# Fitting a nanobody to a helix-turn-helix regulator

Our target is a helix-turn-helix transcriptional regulator from Gammaproteobacteria, or possibly one domain of it. The site runs along a helix near its C-terminus and takes in neighbouring loops.

Target sequence: MATLTTNIRFIRLPEVIRTSGLSRSQIYRLCASGHFPQSVKLGEATAAWVEAEIQQWCAAQVAARNEQEAA

The binder is a nanobody of 120 residues, starting from this sequence: EVQVVESGGGLVQPGGSLRLSCAASGFSDSFSSYAVGWYRQAPGNQHERVAIIFFSFLEQYPDSVKGRFTISRDNAKNTGYLQMNSLKSEDTAVYYCAALGSLDSSKAYWGQGTQVTVSS

Predicted structure:
């Protein structure tokens, strides 16, 4: 994998909610169905999300709404 | 200018396979910092995302294609791929590749589409 040297930022559920506009229950439901980035388990009871994945997911949702192809 | 071009579409019998390619070029940043998404649209339907591979190589699929479709990417070649196996007539659609949101930007770049037809 030719990965950019990029700092990974973890964000917790409150910020995921603010960024995505989804509720807590929607986030977990969408994760379970494979329609939202899965959380990373950082500890026994600690879940976090990769910020860039959440941002890319949001871009994908906007792209689906805007069906016109960009030139 | 950023360009995204799909290829690999065609006519195939039910149960068959196709591999779609998504050649990207012209990024002033890096292709590797974008997610790659595959979308499809059949006549009369909305666009449906059928796969996404994030910059981190995390993959996601809706239940309708999970286990049958596999997305991948080769960042050295600026190319994404969609392997479609066990194709069904319901998979008939125009398939679009999109380069989605870099690490620094929410821009999206679309291809013009490639037709996939699954018919006996």
């Amino acid at each position: 994998m030719a990965t950019l040297t990029t700092n990974i930022r973890f964000i917790r559920l409150p910020e995921v909610i603010r960024t995505s506009g989804l509720s807590r229950s929607q986030i977990y439901r969408l994760c379970a169905s494979g329609h939202f980035p899965q959380s990373v388990k950082l500890g026994e009871a600690t879940a976090a999300w990769v910020e860039a994945e959440i941002q890319q997911w949001c871009a994908a949702q906007v792209a689906a709404r805007n069906e016109q192809e960009a030139a | 200018e950023v360009q995204v071009v799909e290829s690999g579409g065609g006519l195939v019998q039910p149960g068959g396979s196709l591999r779609l390619s998504c050649a990207a070029s012209g990024f002033s940043d890096s292709f590797s910092s974008y997610a790659v998404g595959w979308y499809r649209q059949a006549p009369g339907n909305q666009h449906e995302r059928v796969a996404i591979i994030f910059f981190s190589f995390l993959e996601q699929y809706p239940d309708s294609v999970k286990g049958r479709f596999t997305i991948s990417r080769d960042n050295a070649k600026n190319t994404g791929y969609l392997q479609m196996n066990s194709l069904k007539s319901e998979d008939t659609a125009v398939y679009y590749c999109a380069a989605l949101g870099s690490l620094d930007s929410s821009k999206a770049y679309w291809g013009q589409g490639t037709q996939v037809t699954v018919s006996s």

Numbering is sequential along each chain, with no antibody scheme. Every structure and outcome here is a model prediction, and experiments might show something different. Each variant is made from, and compared with, the best design so far, which we call the template.

## CDR2 and CDR1 beside the helix

Binder Leu58, in CDR2, rests against target Pro37 and Glu53. Is the predicted effect of L58H on affinity positive, negative, or null?

Result: Negative. No reliable complex emerges, so we can only infer that a polar ring suits the proline less well than leucine does. The template stays.

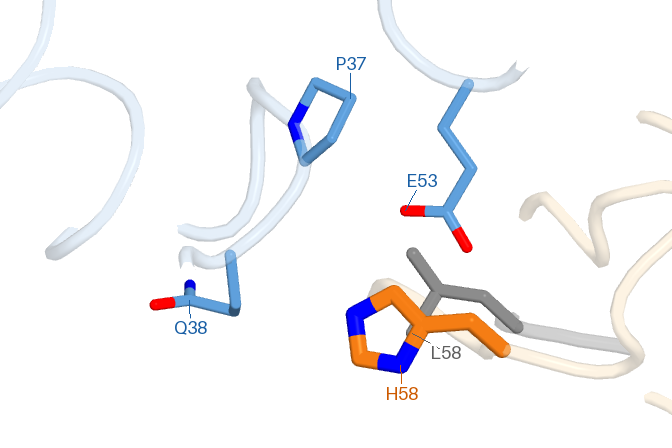
L58H beside target Pro37, Gln38 and Glu53, with the old side chain gray, the new one orange and target residues blue. Here and below, any dashes link polar atoms that lie close in one sampled model; the discussion ignores those that don't recur across predictions.

Binder Tyr34, in CDR1, only grazes target Gln56. If you try Y34R, what outcome for binding do you anticipate?

Result: A predicted decline, with the binder's placement uncertain. So faint a contact does not explain the loss; perhaps the tyrosine supports the binder's own loops.

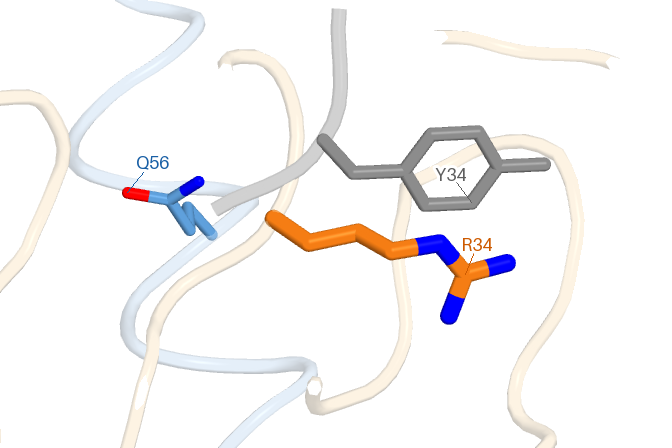
Y34R beside target Gln56.

Binder Phe54, in CDR2, nestles among target Pro37, Glu53, Gln56 and Trp57. Is F54L expected to increase affinity?

Result: No; a large decrease is expected, and the variant has no dependable docking position. Leucine is hydrophobic too, but probably cannot fill the space as a broad, flat ring does.

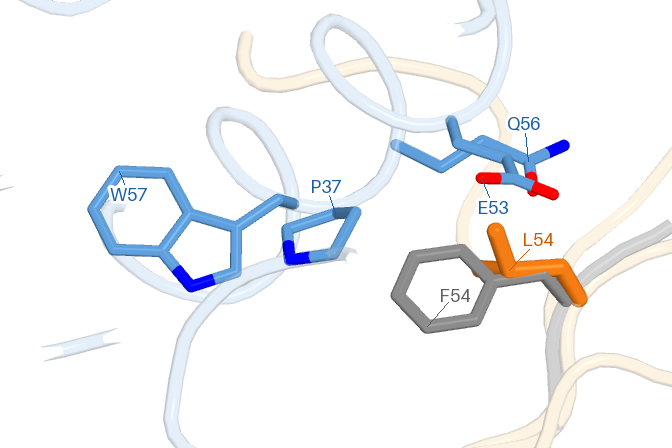
F54L laid onto the template's pose, with target Pro37, Glu53, Gln56 and Trp57.

Close to that same Phe54, binder Ser56 hydrogen-bonds to target Glu53. What would you expect F54I and S56D together to do to binding, if anything?

Result: Probably weaken it greatly. The modelled arrangement is unreliable. Isoleucine lacks the ring and aspartate may repel the target's glutamate, but we cannot divide the blame. Neither mutation is kept.

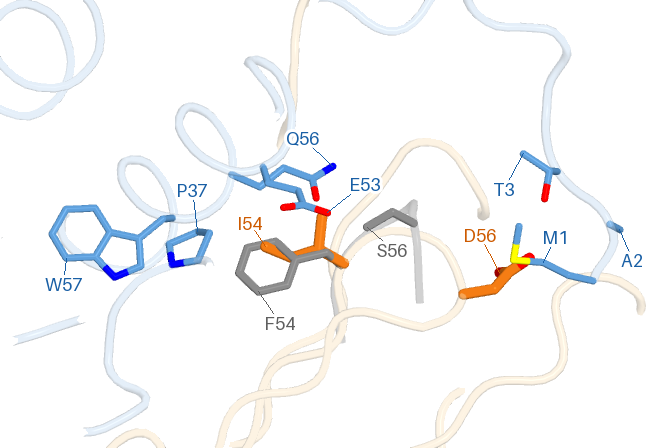
F54I and S56D laid onto the template's pose, with target Pro37, Glu53, Gln56 and Trp57.

Binder Ser33, in CDR1, hydrogen-bonds through its backbone to target Gln56. Will S33D let the binder engage the target more strongly?

Result: Yes, the prediction is stronger binding, and this variant becomes the template. Asp33 keeps the backbone bond and adds a hydrogen bond to target Thr6, while binder Phe55 gains contact with target Glu53. The carboxylate plausibly reaches a donor in the target's N-terminal stretch that serine cannot.

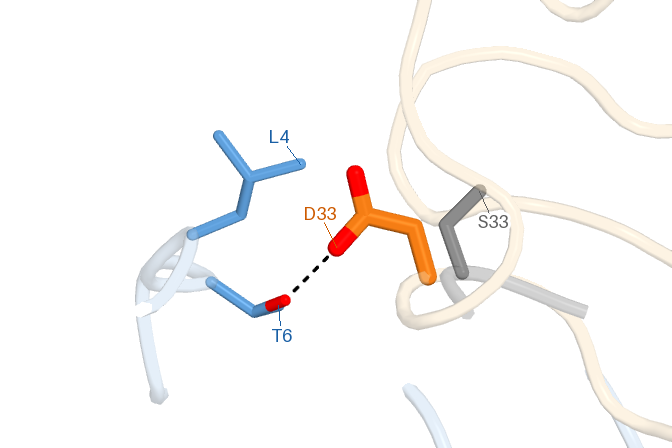
S33D beside target Leu4 and Thr6.

In this template, binder Leu58 leans on target Pro37. If L58H were adopted here, would it be worth keeping?

Result: No, predicted binding declines. This time we can see the histidine touching target Gln38 and Glu53 and hydrogen-bonding to the Gln38 backbone. Binder Gln46 also meets target Gln68, and binder Gln60 meets target Gly34. These additions apparently do not repay the lost nonpolar contact with the proline, so a longer list of contacts need not mean a better design.

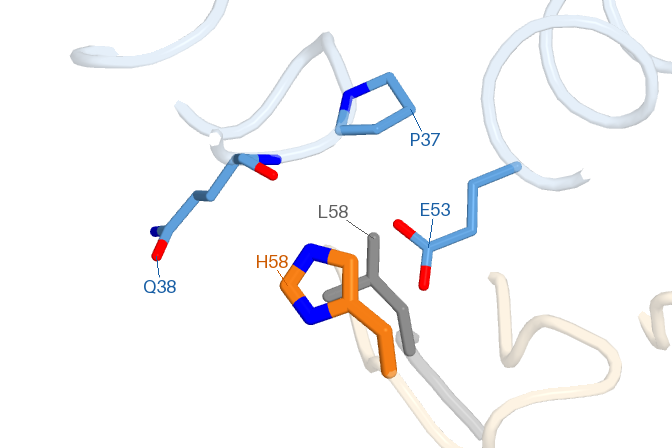
L58H beside target Pro37, Gln38 and Glu53.

## Around target Gln56

Binder Phe55, in CDR2, lies against target Thr6, Ile8, Val50, Ala52, Glu53 and Gln56, and its backbone hydrogen-bonds to that glutamine. Is the computed effect of F55L positive, negative, or null?

Result: Strongly negative, with no trustworthy bound structure. Leucine is probably too small to span this largely nonpolar patch.

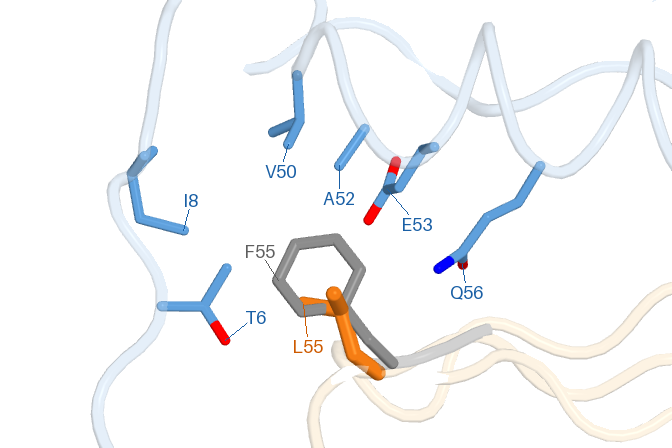
F55L laid onto the template's pose, with target Thr6, Ile8, Val50, Ala52, Glu53 and Gln56.

Binder Ala35, in CDR1, sits against target Gln56. What do you anticipate for binding if you try A35Q?

Result: A steep predicted decline. The binder can no longer be placed with confidence. A likely reason is crowding, since a space that suits a methyl group may have no room for glutamine.

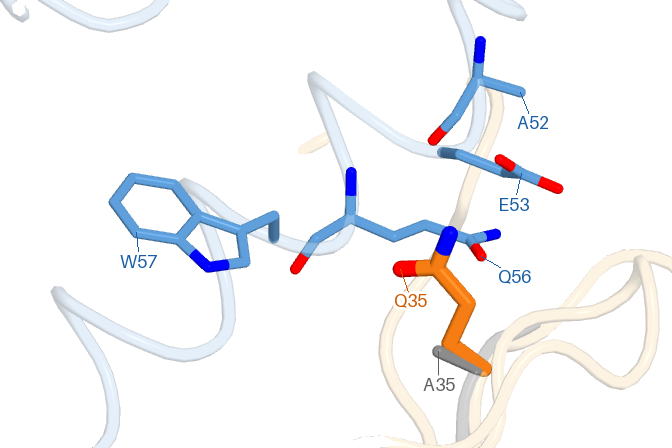
A35Q laid onto the template's pose, with target Ala52, Glu53, Gln56 and Trp57.

Return to binder Phe55, on the patch around target Ile8 and Val50. Is F55M expected to raise affinity?

Result: No; a large drop is expected, and the complex is uncertain. Methionine is long and nonpolar, but its flexible chain presumably makes a poor substitute for a rigid ring.

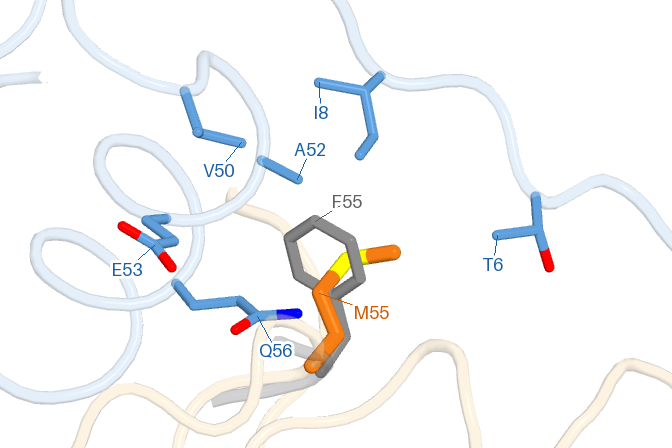
F55M beside target Thr6, Ile8, Val50, Ala52, Glu53 and Gln56.

And what would you expect F55V, which offers the same patch a branched side chain, to do to binding?

Result: Probably weaken it severely. Again no convincing pose appears. With leucine, methionine and valine all falling short, hydrophobicity alone seems insufficient here.

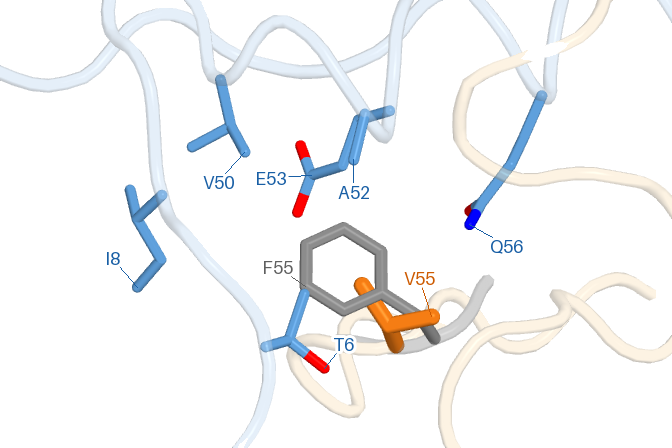
F55V beside target Thr6, Ile8, Val50, Ala52, Glu53 and Gln56.

Binder Phe54 still touches target Pro37, Glu53, Gln56 and Trp57. Will F54R give a firmer hold on the target?

Result: No, a far weaker one is predicted, without a well-defined complex. Arginine could in principle pair with the glutamate, but burying its charge beside proline and tryptophan is likely to be costly, as is losing the ring.

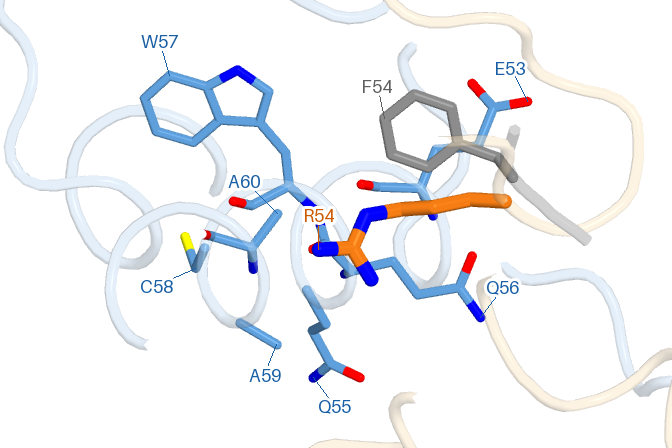
F54R laid onto the template's pose, with target Glu53 and Gln55 through Ala60.

Consider that same pocket now that the binder carries Asp33. Would F54L be worth keeping?

Result: No, modelled binding again falls sharply and the placement is doubtful. The gain in CDR1 apparently cannot make up for the missing ring. The template still carries only S33D.

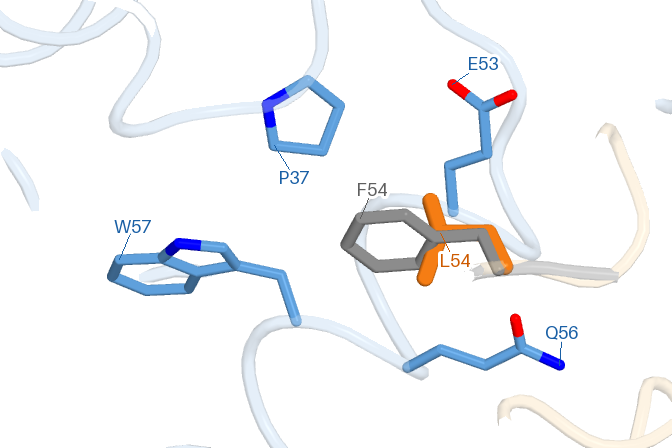
F54L laid onto the template's pose, with target Pro37, Glu53, Gln56 and Trp57.

## The target loop around Phe36

Binder Gln60, in CDR2, touches target His35 and Phe36 and hydrogen-bonds to the Phe36 backbone. Is the predicted effect of Q60L on affinity positive, negative, or null?

Result: Positive, and Q60L joins the template. Leucine gives up the hydrogen bond and settles against target Phe36 and Pro37. Covering these nonpolar residues may be worth more than a bond that water could equally supply.

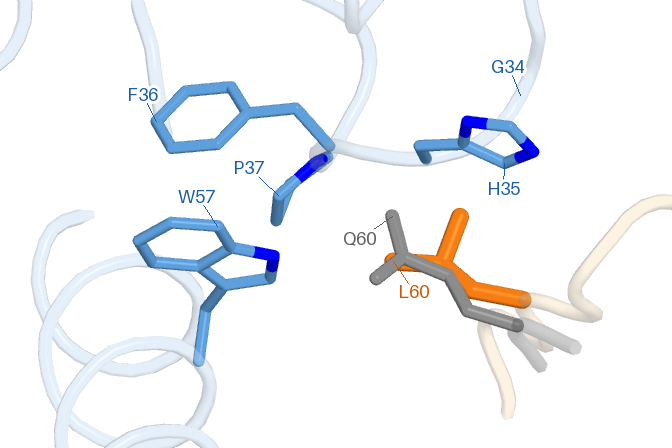
Q60L beside target Gly34, His35, Phe36, Pro37 and Trp57.

With binder Leu60 now against target Phe36 and Pro37, what outcome would you anticipate from L60V?

Result: A decline in predicted binding, so leucine stays. Valine touches target His35 instead. Binder Asp63 gains a backbone hydrogen bond to that histidine, while binder Arg49 loses contact with target Ala60. Valine seems too short to reach the surface that leucine covers.

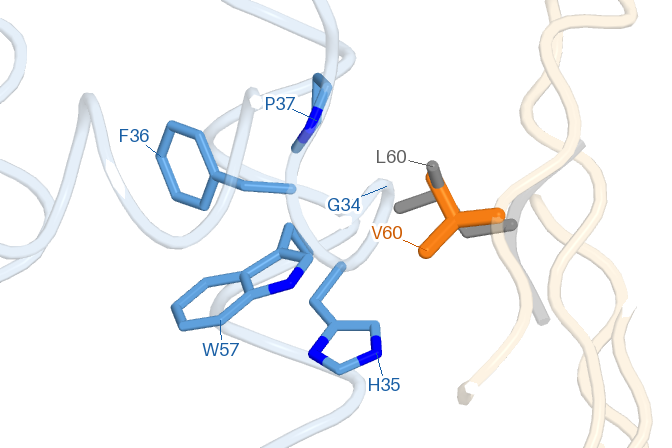
L60V beside target Gly34, His35, Phe36, Pro37 and Trp57.

## CDR3 and the rim of the site

Binder Leu103, in CDR3, makes no lasting contact with the target. Is L103F expected to increase affinity?

Result: No; essentially no change is expected, and the template stays. The ring reaches target Glu51 and Gln55, while binder Arg49 parts from target Ala60. The changes may cancel, or a ring may simply gain little on such polar neighbours.

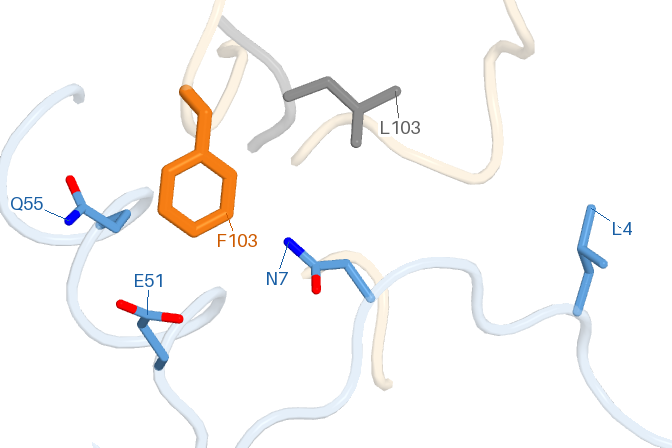
L103F beside target Leu4, Asn7, Glu51 and Gln55.

Binder Glu59, in CDR2, has no consistent partner on the target, and binder Ser102, in CDR3, just brushes target Gln55. What would you expect E59T and S102T together to do to binding?

Result: Probably strengthen it, and both enter the template. Thr102 now rests on target Gln55, perhaps helped by its extra methyl group, while Thr59 still has no steady partner. Removing a negative charge could also matter indirectly, so neither mutation gets the credit alone.

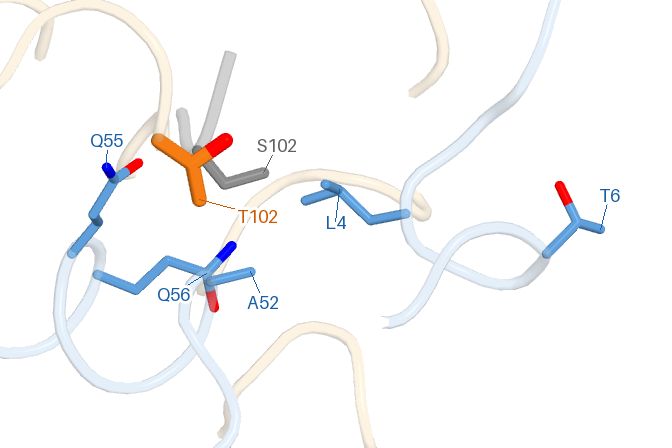
S102T beside target Leu4, Thr6, Ala52, Gln55 and Gln56.

Binder Ser105, also in CDR3, has no regular contact with the target. Will S105L let the binder engage more strongly?

Result: No, less strongly in the prediction, so serine stays. Leucine does reach target Ala59, which leaves the decline unexplained by contacts. It may disturb the loop's shape.

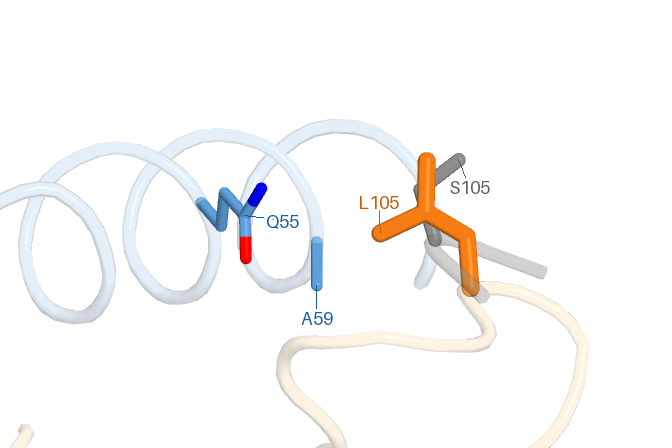
S105L beside target Gln55 and Ala59.

## Between the helix and the target's N-terminus

Binder Phe54 remains by target Pro37 and Trp57, while binder Phe55 now touches target Leu4 and Thr5 as well as the patch around Ile8. Would F54G and F55Y together be worth adopting?

Result: No, computed binding declines greatly, and no credible pose is found. Glycine removes a whole side chain, and tyrosine brings a hydroxyl to a mostly nonpolar patch. The earlier variants make F54G a plausible cause, but this pair cannot tell us how F55Y would fare alone.

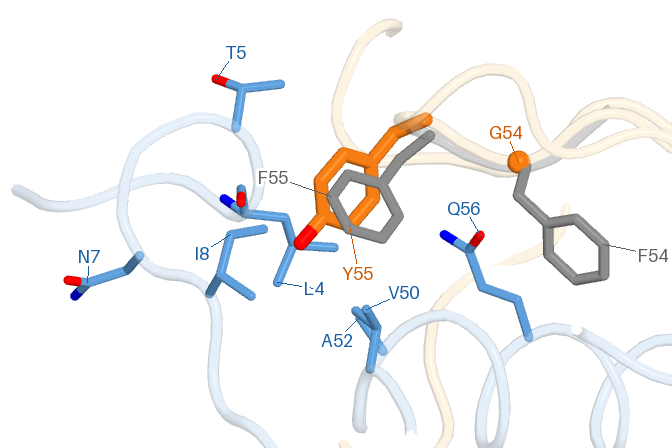
F54G and F55Y laid onto the template's pose, with target Leu4, Thr5, Asn7, Ile8, Val50, Ala52 and Gln56.

Binder Asp33 now touches target Leu4 and hydrogen-bonds to its backbone, while keeping its own backbone bond to target Gln56. Is the predicted effect of D33F positive, negative, or null?

Result: Strongly negative, with the binding geometry unresolved, so aspartate stays. A phenyl ring cannot replace the carboxylate's hydrogen bond, and its bulk may crowd the target's N-terminal stretch.

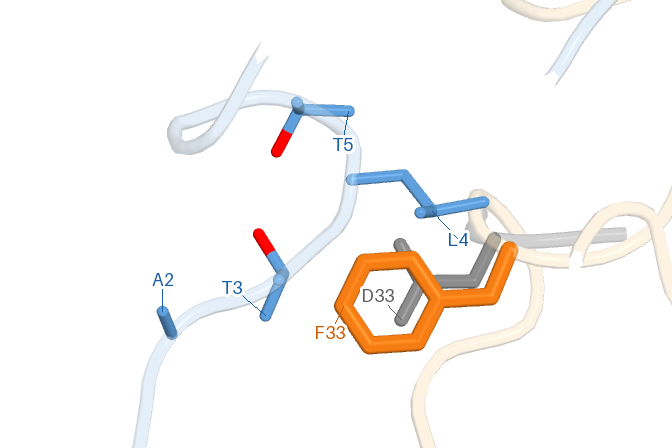
D33F laid onto the template's pose, with target Ala2, Thr3, Leu4 and Thr5.

## The whole interface

The best design carries S33D, E59T, Q60L and S102T, and its predicted binding is far better than that of the start, with a confidently modelled interface.

Final sequence: EVQVVESGGGLVQPGGSLRLSCAASGFSDSFSDYAVGWYRQAPGNQHERVAIIFFSFLTLYPDSVKGRFTISRDNAKNTGYLQMNSLKSEDTAVYYCAALGTLDSSKAYWGQGTQVTVSS

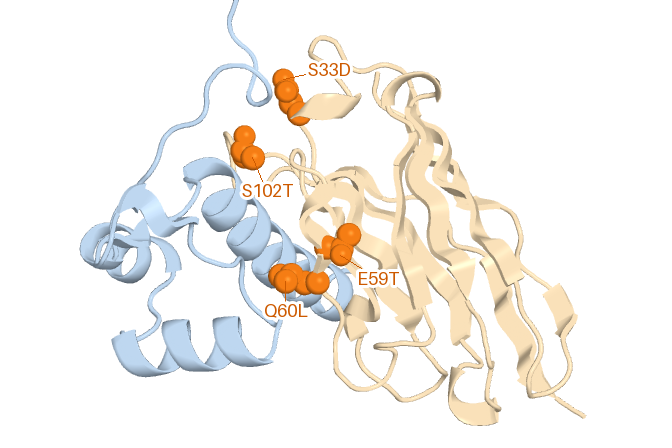
The final complex, with the target pale blue, the binder pale orange and the side chains that differ from the start as orange spheres.

So what does this target want from a binder? Above all, the predictions favor phenylalanine at binder positions 54 and 55, one against target Pro37 and Trp57, the other over target Ile8, Val50 and Ala52. Beside them they favor a small residue at binder position 35, against target Gln56, and aspartate at binder position 33, accepting a hydrogen bond from the target's N-terminal stretch. Leucines at binder positions 58 and 60 suit the target loop from His35 to Pro37, and threonines at 59 and 102 are favored as a pair. Binder framework residues, including Tyr39, Arg49 and Trp110, extend the modelled interface along the helix, though no variant tests them.

The predictions argue against replacing either phenylalanine with a non-aromatic side chain, putting bulky residues at binder positions 33 or 35, or shortening Leu60 to valine. They also disfavor arginine at binder position 34, histidine at 58 and leucine at 105. Nonpolar side chains appear to pay where their size and shape match a nonpolar surface, and merely reaching the target at the rim is not enough.